# Binding the Edge of a Bacterial Jelly Roll

A glutamate stood out at this site: it sat, negatively charged, in a target strand whose neighbors were mostly hydrophobic, a tryptophan among them. The target was the jelly roll domain of a beta galactosidase from Shewanella, possibly one domain of a longer protein. Nothing here was tested at the bench; a model predicted the structures and every effect on binding alike.

Target sequence: MIKKLLFIIFYLAICPQTHGFELIAPGSQWRYYDREPALPKSWYLAEFDDSQWSMNRAQFGYGEEDENTVTNYGADKDNKYPVQYFRTRFVQLEAPIKSHLVLRLLVDDGARVYLNGVKIYQVNLSSAGGASQFATNSLIEHVWIEVPLENVNLIQGENTLAVSVHQLSPTSSDLSFDLALVNLSVSTDTPAN

Starting binder, a minibinder of 63 residues: RRLTYRAVIDPEFYPDPDDPDGNKRRYRATIRLYAEGDDDPIEVTTEGDADDYDYNVSKFLRR

The glutamate was Glu146 of the target, in the strand running from Val143 to Pro148. In the starting model, the binder's first strand lay alongside it. Binder residues Tyr5, Ala7 and Ile9 paired backbone to backbone with target residues His142, Trp144 and Glu146, while binder Arg6 formed a salt bridge with Glu146. The binder's C-terminal helix covered target loops around Asn124 and Thr136, and its terminal Arg63 reached target Glu141. Each mutant below was built on the incumbent, the best design so far, and compared with it.

## p.Tyr55Gln with p.Ser58Ala

The first mutant changed two residues of the binder's helix, where it faced the target's loops. With p.Tyr55Gln and p.Ser58Ala in place, binding to the target was predicted to be stronger than for the incumbent, here the starting design.

Tyr55 had rested on target Thr136; Gln55 lay instead against target Leu125 and Ser126. Ser58 had touched target Asn124 and hydrogen-bonded to its backbone; Ala58 kept the touch but not the bond. Side-chain hydrogen bonds from binder Asp54 and Arg63 to the target's backbone also disappeared. Perhaps the smaller glutamine suited the loop better than the bulky tyrosine, but the two mutations came together and can't be credited separately. Both were carried forward.

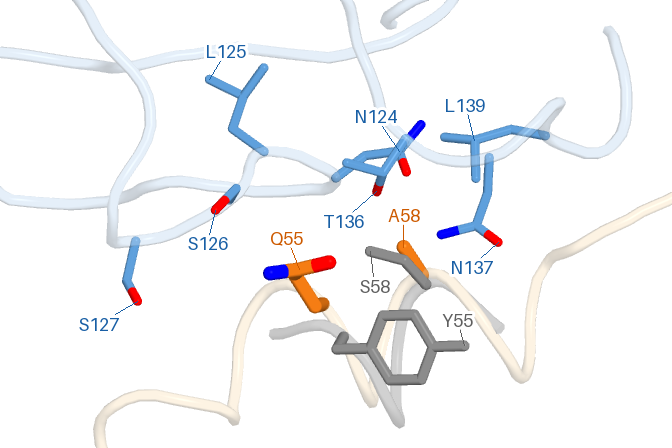
Close-up of p.Ser58Ala and p.Tyr55Gln, with the old side chains gray, the new ones orange, and target residues Asn124, Leu125, Ser126, Ser127, Thr136, Asn137 and Leu139 blue. Dashes in these pictures mark polar contacts in a single prediction; the text counts only contacts that most of the models share.

## p.Val8Leu with p.Asp51Glu

The next mutant paired a change in the binder's first strand with one in its helix. In terms of binding the target, p.Val8Leu and p.Asp51Glu presumably made the binder on par with the incumbent.

Val8 had leaned on target Glu146, and Leu8 did the same. Asp51 had only grazed target Ser127; with Glu51, the binder's backbone at that position hydrogen-bonded to Ser127. Both swaps preserved the chemical character of the side chain, one hydrophobic and one acidic, which may be why so little changed. The incumbent stayed as it was.

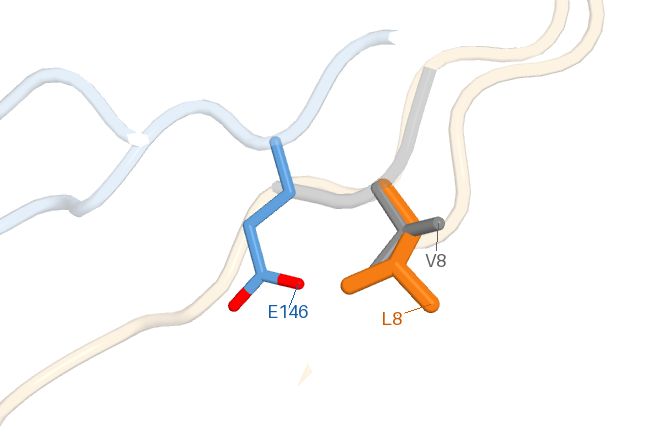
Close-up of p.Val8Leu beside target residue Glu146.

## p.Arg6Val with p.Arg63Tyr

Here two arginines went at once: one in the middle of the binder's first strand, the other at its C-terminus. The pair p.Arg6Val and p.Arg63Tyr was worth a look, because it was predicted to impair binding to the target severely.

Arg6 had held a salt bridge with target Glu146. Arg63 had held another with target Glu141, along with a backbone pairing to Ser138 and contacts with Leu139 and Ile140. For the mutant, the model settled on no trustworthy pose, so its new contacts can't be read. A likely reason is lost charge: neither valine nor tyrosine can answer a glutamate as arginine does. Which loss mattered more was left open, and neither mutation was kept.

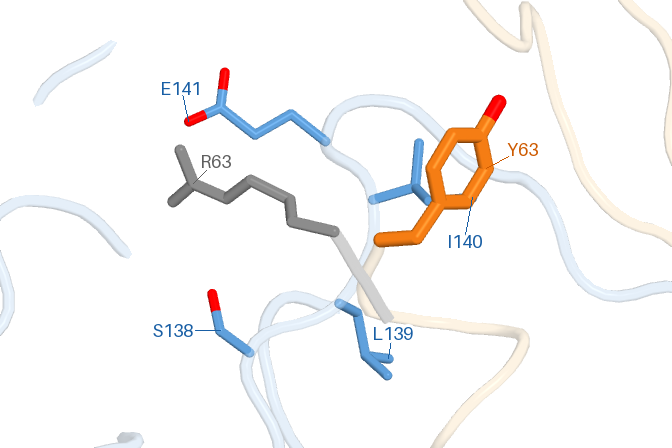
Close-up of p.Arg63Tyr laid onto the earlier design's pose, with target residues Ser138, Leu139, Ile140 and Glu141.

## p.Ala7Met with p.Ala58Leu

This mutant enlarged two small alanines, one in the first strand and one in the helix. In this model, p.Ala7Met and p.Ala58Leu appeared to leave the binder no better or worse at binding the target.

Residue 7 kept its backbone hydrogen bonds with target Trp144 and Glu146, and residue 58 still rested on target Asn124. Yet neighboring contacts thinned: Tyr5 came away from target Ile140, and Ile9 from target Ile145 and Val147. The intact backbone pairing may have helped the mutant hold level, though the contacts don't show why those losses cost so little. The incumbent kept both alanines.

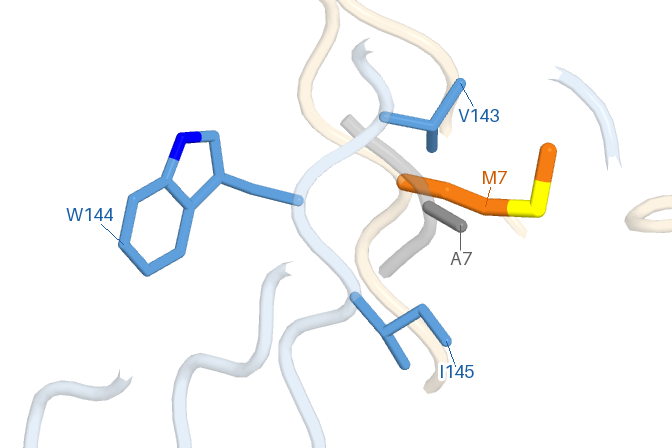
Close-up of p.Ala7Met with target residues Val143, Trp144 and Ile145.

## p.Thr30Val

Thr30 sat in the binder's second strand, without steady contact to the target. With p.Thr30Val installed, the binder was expected to prove an equivalent binder.

Val30 made no steady contact either. The two side chains are close in size, and at this distance from the target the exchange of a hydroxyl for a methyl probably had little to act on. Thr30 remained in the incumbent.

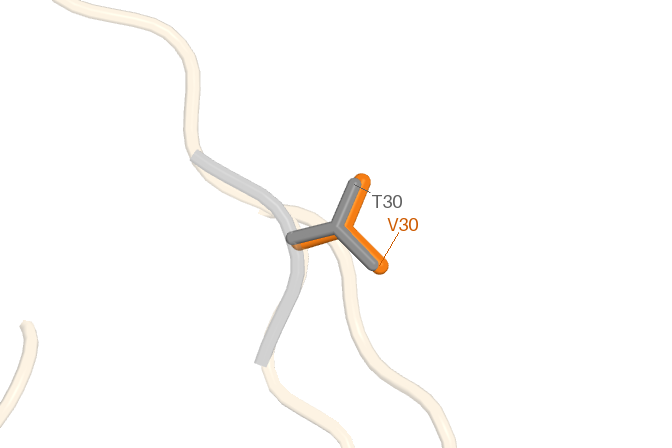
Close-up of p.Thr30Val, where no target residue is close enough to be drawn.

## p.Tyr5Phe with p.Leu61Phe

Two hydrophobic contact points changed together, Tyr5 in the first strand and Leu61 near the end of the helix. With p.Tyr5Phe and p.Leu61Phe in place, the binder appeared, in the model, to underperform the incumbent by a wide margin.

Both positions kept their backbone hydrogen bonds: residue 5 with target His142 and Trp144, residue 61 with target Ile140. The packing shifted, however. Tyr5 had touched Ile140 and Val143, while Phe5 touched only Val143. Leu61 had rested on Ile145, while Phe61 moved to Val143. Gln55 also lost its contact with Ser126. The bulkier ring at position 61 may have disturbed a close fit, but the mutations weren't separated. The incumbent kept Tyr5 and Leu61.

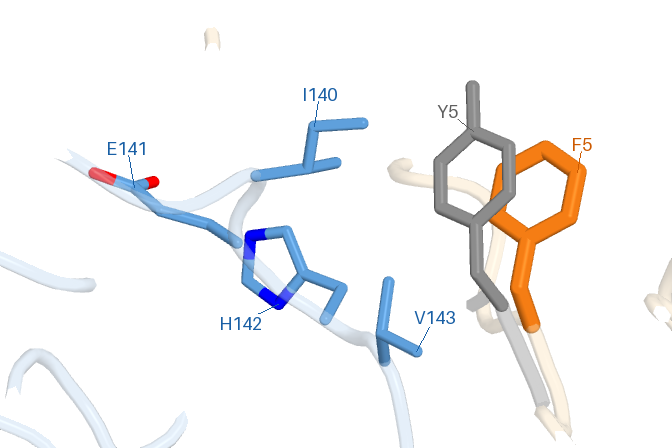
Close-up of p.Tyr5Phe with target residues Ile140, Glu141, His142 and Val143.

## p.Arg2Ser

Arg2 lay in the loop leading into the first strand. With p.Arg2Ser in place, predicted binding to the target was about the same as for the incumbent.

Arg2 had formed a salt bridge with target Glu64, and had hydrogen-bonded to and packed against target His142. Ser2 merely brushed His142. Losing that much contact for no clear penalty suggests that this charge pair added little here, perhaps because the arginine was also well served by water. Even so, Arg2 stayed in the incumbent.

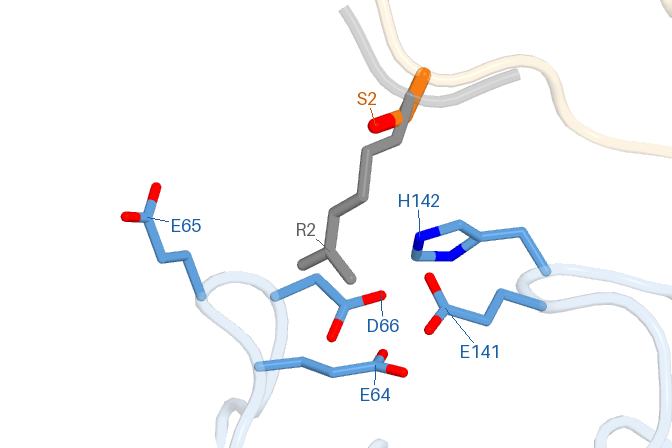
Close-up of p.Arg2Ser with target residues Glu64, Glu65, Asp66, Glu141 and His142.

## p.Val8Ala with p.Arg62Pro

This mutant trimmed Val8 in the first strand and placed a proline near the C-terminus. In terms of binding the target, p.Val8Ala and p.Arg62Pro presumably made the binder far inferior to the incumbent.

Val8 had packed against target Glu146, and Arg62 had made only light contact with target residues 137 to 140. The mutant gave no dependable pose to compare. Proline restricts the backbone, which may have upset the neighboring Leu61 and Arg63, but the smaller side chain at position 8 can't be ruled out as a cause. Neither mutation was adopted.

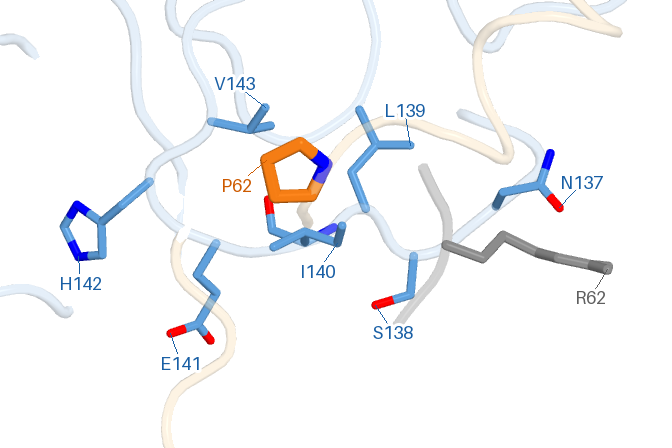
Close-up of p.Arg62Pro laid onto the earlier design's pose, with target residues Asn137, Ser138, Leu139, Ile140, Glu141, His142 and Val143.

## p.Arg2Leu with p.Ala7Arg

Arg2 changed again, this time alongside Ala7. The pair p.Arg2Leu and p.Ala7Arg was worth a look, because it was predicted to impair binding to the target badly.

Arg2 had its contacts with Glu64 and His142, and Ala7 its backbone pairing with Trp144 and Glu146; no reliable pose showed what replaced them. Since p.Arg2Ser alone had been tolerated, suspicion falls on Arg7, whose charge may sit poorly near target Trp144 and Ile145. That stays an inference, because leucine is not serine. The incumbent was unchanged.

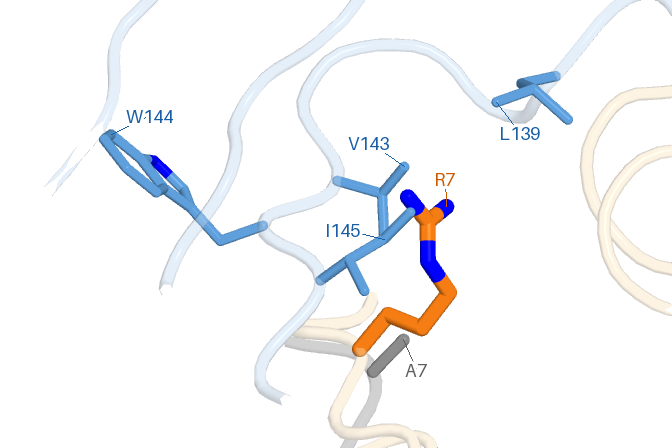
Close-up of p.Ala7Arg laid onto the earlier design's pose, with target residues Leu139, Val143, Trp144 and Ile145.

## p.Asp18Asn

Asp18 sat in a binder loop away from the target. In this model, p.Asp18Asn appeared to leave the binder no better or worse at binding the target.

Neither side chain made steady contact. Gln55 did lose its touch on target Ser126, without visible consequence. Removing one negative charge this far from the interface probably mattered little. Asp18 stayed.

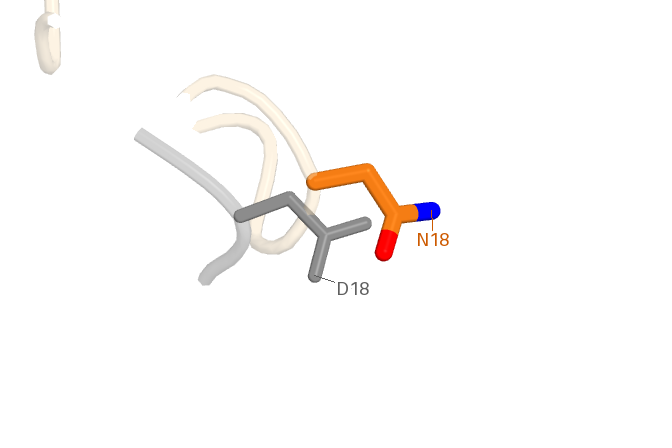
Close-up of p.Asp18Asn, where no target residue is close enough to be drawn.

## p.Arg6Ala with p.Ala58Leu

Arg6 changed once more, now with Ala58. With p.Arg6Ala and p.Ala58Leu installed, the binder was expected to prove a much inferior binder.

Arg6 had bridged to target Glu146, and Ala58 had rested on target Asn124; the model offered no pose firm enough to show their replacements. Leu58 had already appeared in a mutant that held level, so the lost positive charge at position 6 is the likelier cause, though not an isolated one. The incumbent kept Arg6 and Ala58.

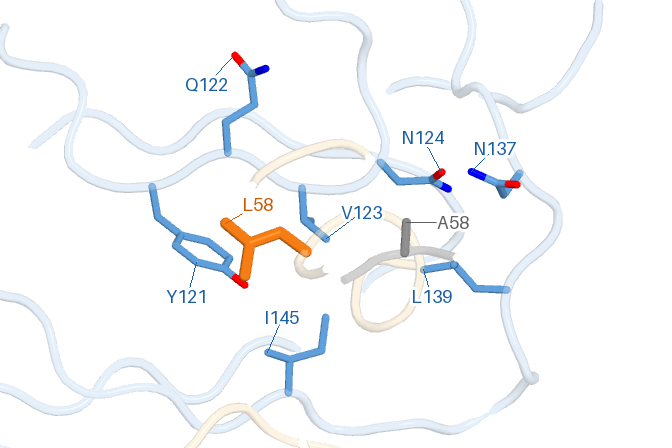
Close-up of p.Ala58Leu laid onto the earlier design's pose, with target residues Tyr121, Gln122, Val123, Asn124, Asn137, Leu139 and Ile145.

## p.Asp54Gly

Asp54 sat in the helix, facing the target strand that ends near Asn124. With p.Asp54Gly in place, the binder appeared, by prediction, to outbind the incumbent.

Asp54 had packed against and hydrogen-bonded to target Gln122. Gly54 gave that up for a backbone-to-backbone hydrogen bond with target Asn124. Nearby, Tyr53 gained packing and a hydrogen bond with target Tyr121, and Ala7 now touched Ile145. With no side chain in the way, the backbone could probably come closer. As a lone mutation, this one earned the credit itself, and Gly54 joined the incumbent.

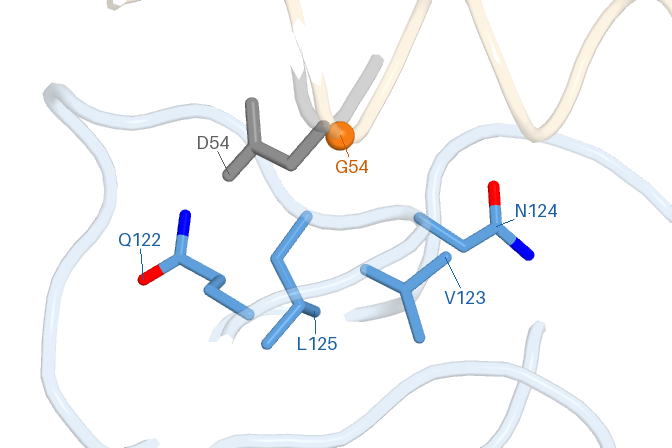
Close-up of p.Asp54Gly with target residues Gln122, Val123, Asn124 and Leu125.

## p.Asp10Gln with p.Asp21Ser

Two aspartates were replaced, one late in the first strand and one in a distant loop. With p.Asp10Gln and p.Asp21Ser in place, predicted binding to the target was far weaker than for the incumbent.

The contacts explain little of this. Residue 10 grazed target Pro148 before and after, and residue 21 touched nothing steadily in either form. The one recorded loss was a salt bridge between binder Arg2 and target Asp66, which seems small for so large a drop. The incumbent kept both aspartates.

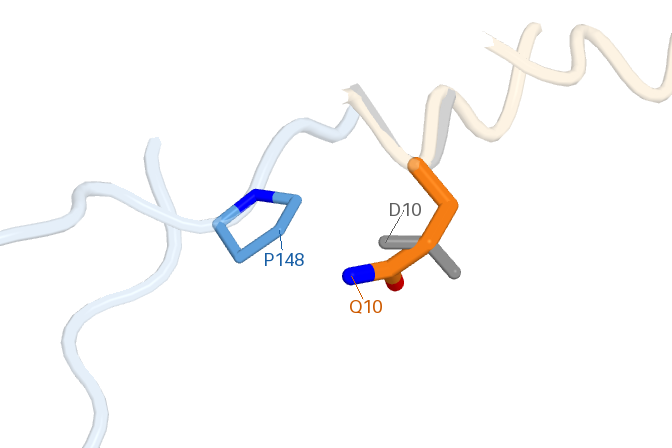
Close-up of p.Asp10Gln with target residue Pro148.

## p.Asp10Gln with p.Phe13Tyr

The same glutamine returned with a different partner, Tyr13, farther along the chain. In terms of binding the target, p.Asp10Gln and p.Phe13Tyr presumably made the binder superior to the incumbent.

Gln10 now packed against target Pro148, which Asp10 had only grazed, and Tyr13 lightly touched target Glu150, where Phe13 had made no steady contact. An uncharged side chain may lie more easily on a proline, yet Gln10 had also been part of a losing mutant, so it can't be sufficient alone. Both mutations were carried forward.

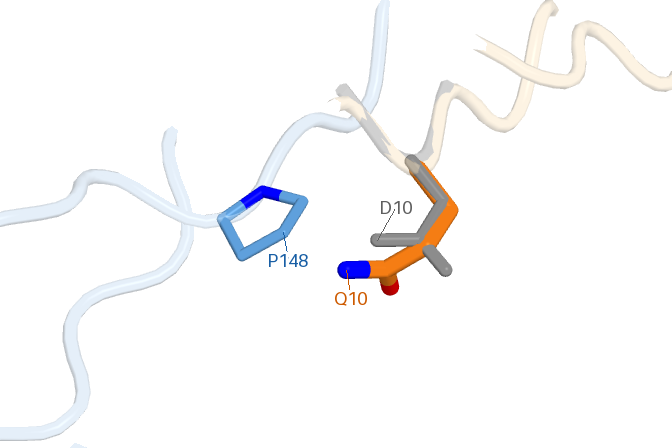
Close-up of p.Asp10Gln with target residue Pro148.

## p.Ile9Val with p.Thr30Val

This mutant shortened Ile9 in the first strand and brought back Val30. The pair p.Ile9Val and p.Thr30Val was worth a look, because it was predicted to impair binding to the target greatly.

Ile9 had packed on target Ile145 and Val147 and paired through its backbone with Glu146. No pose for the mutant could be trusted. Because p.Thr30Val alone had been neutral in an earlier incumbent, the smaller side chain at position 9 is the likelier culprit. Neither mutation was kept.

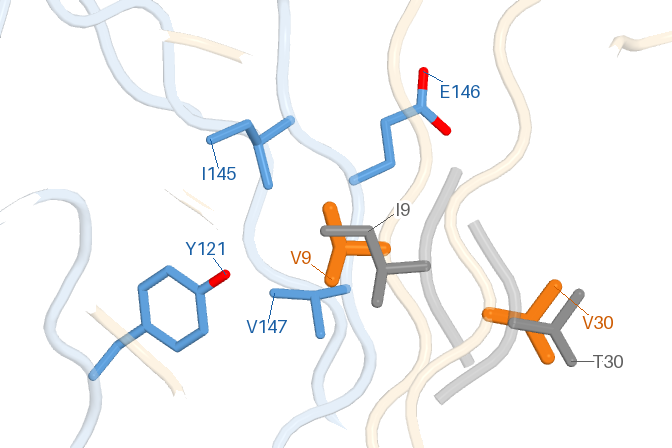
Close-up of p.Ile9Val and p.Thr30Val laid onto the earlier design's pose, with target residues Tyr121, Ile145, Glu146 and Val147.

## The design that remained

The best design overall was the incumbent carrying p.Asp10Gln, p.Phe13Tyr, p.Asp54Gly, p.Tyr55Gln and p.Ser58Ala. It was predicted to bind far better than the starting design, with a confidently modelled interface.

Final sequence: RRLTYRAVIQPEYYPDPDDPDGNKRRYRATIRLYAEGDDDPIEVTTEGDADDYGQNVAKFLRR

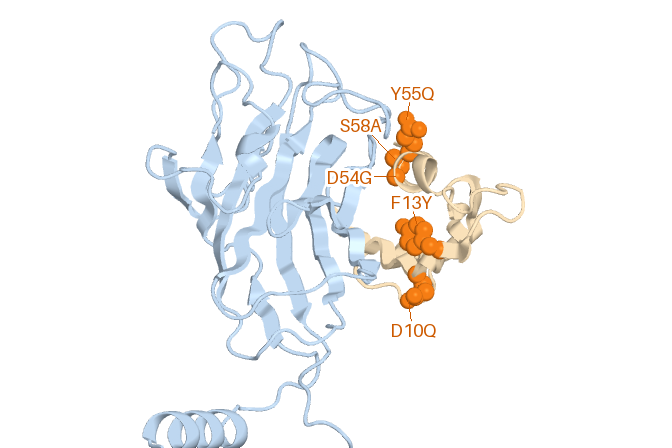
The whole final complex, with the target pale blue, the binder pale orange, and the side chains that differ from the start shown as orange spheres.

## What this target wants from a binder

The predictions favored a binder strand paired with target residues 142 to 146. Along it, position 6 called for a positive charge facing Glu146: both mutants without Arg6 fell far behind, though each carried a second mutation. Position 9 seemed to want the full bulk of isoleucine against Ile145 and Val147. Position 7 accepted alanine or methionine, while arginine there was suspect. Position 8 tolerated valine or leucine; alanine was tried only beside a proline, so its cost is unknown.

On the helix, glycine at 54 was the clearest gain, allowing close backbone contact with Asn124. Glutamine at 55 and alanine at 58 did well together, and leucine at 58 seemed tolerable. Tyr5 and Leu61 were best left as a pair, and Arg63, with its link to Glu141, was prudent to keep. Arg2 looked replaceable by serine.

The predictions advised against stripping arginines that face the target's glutamates, shaving the hydrophobic strand contacts, or putting proline near the C-terminus, this last with some doubt. They also counseled care far from the interface: Gln10 rose with Tyr13 and fell with Ser21, and the contacts never fully showed why.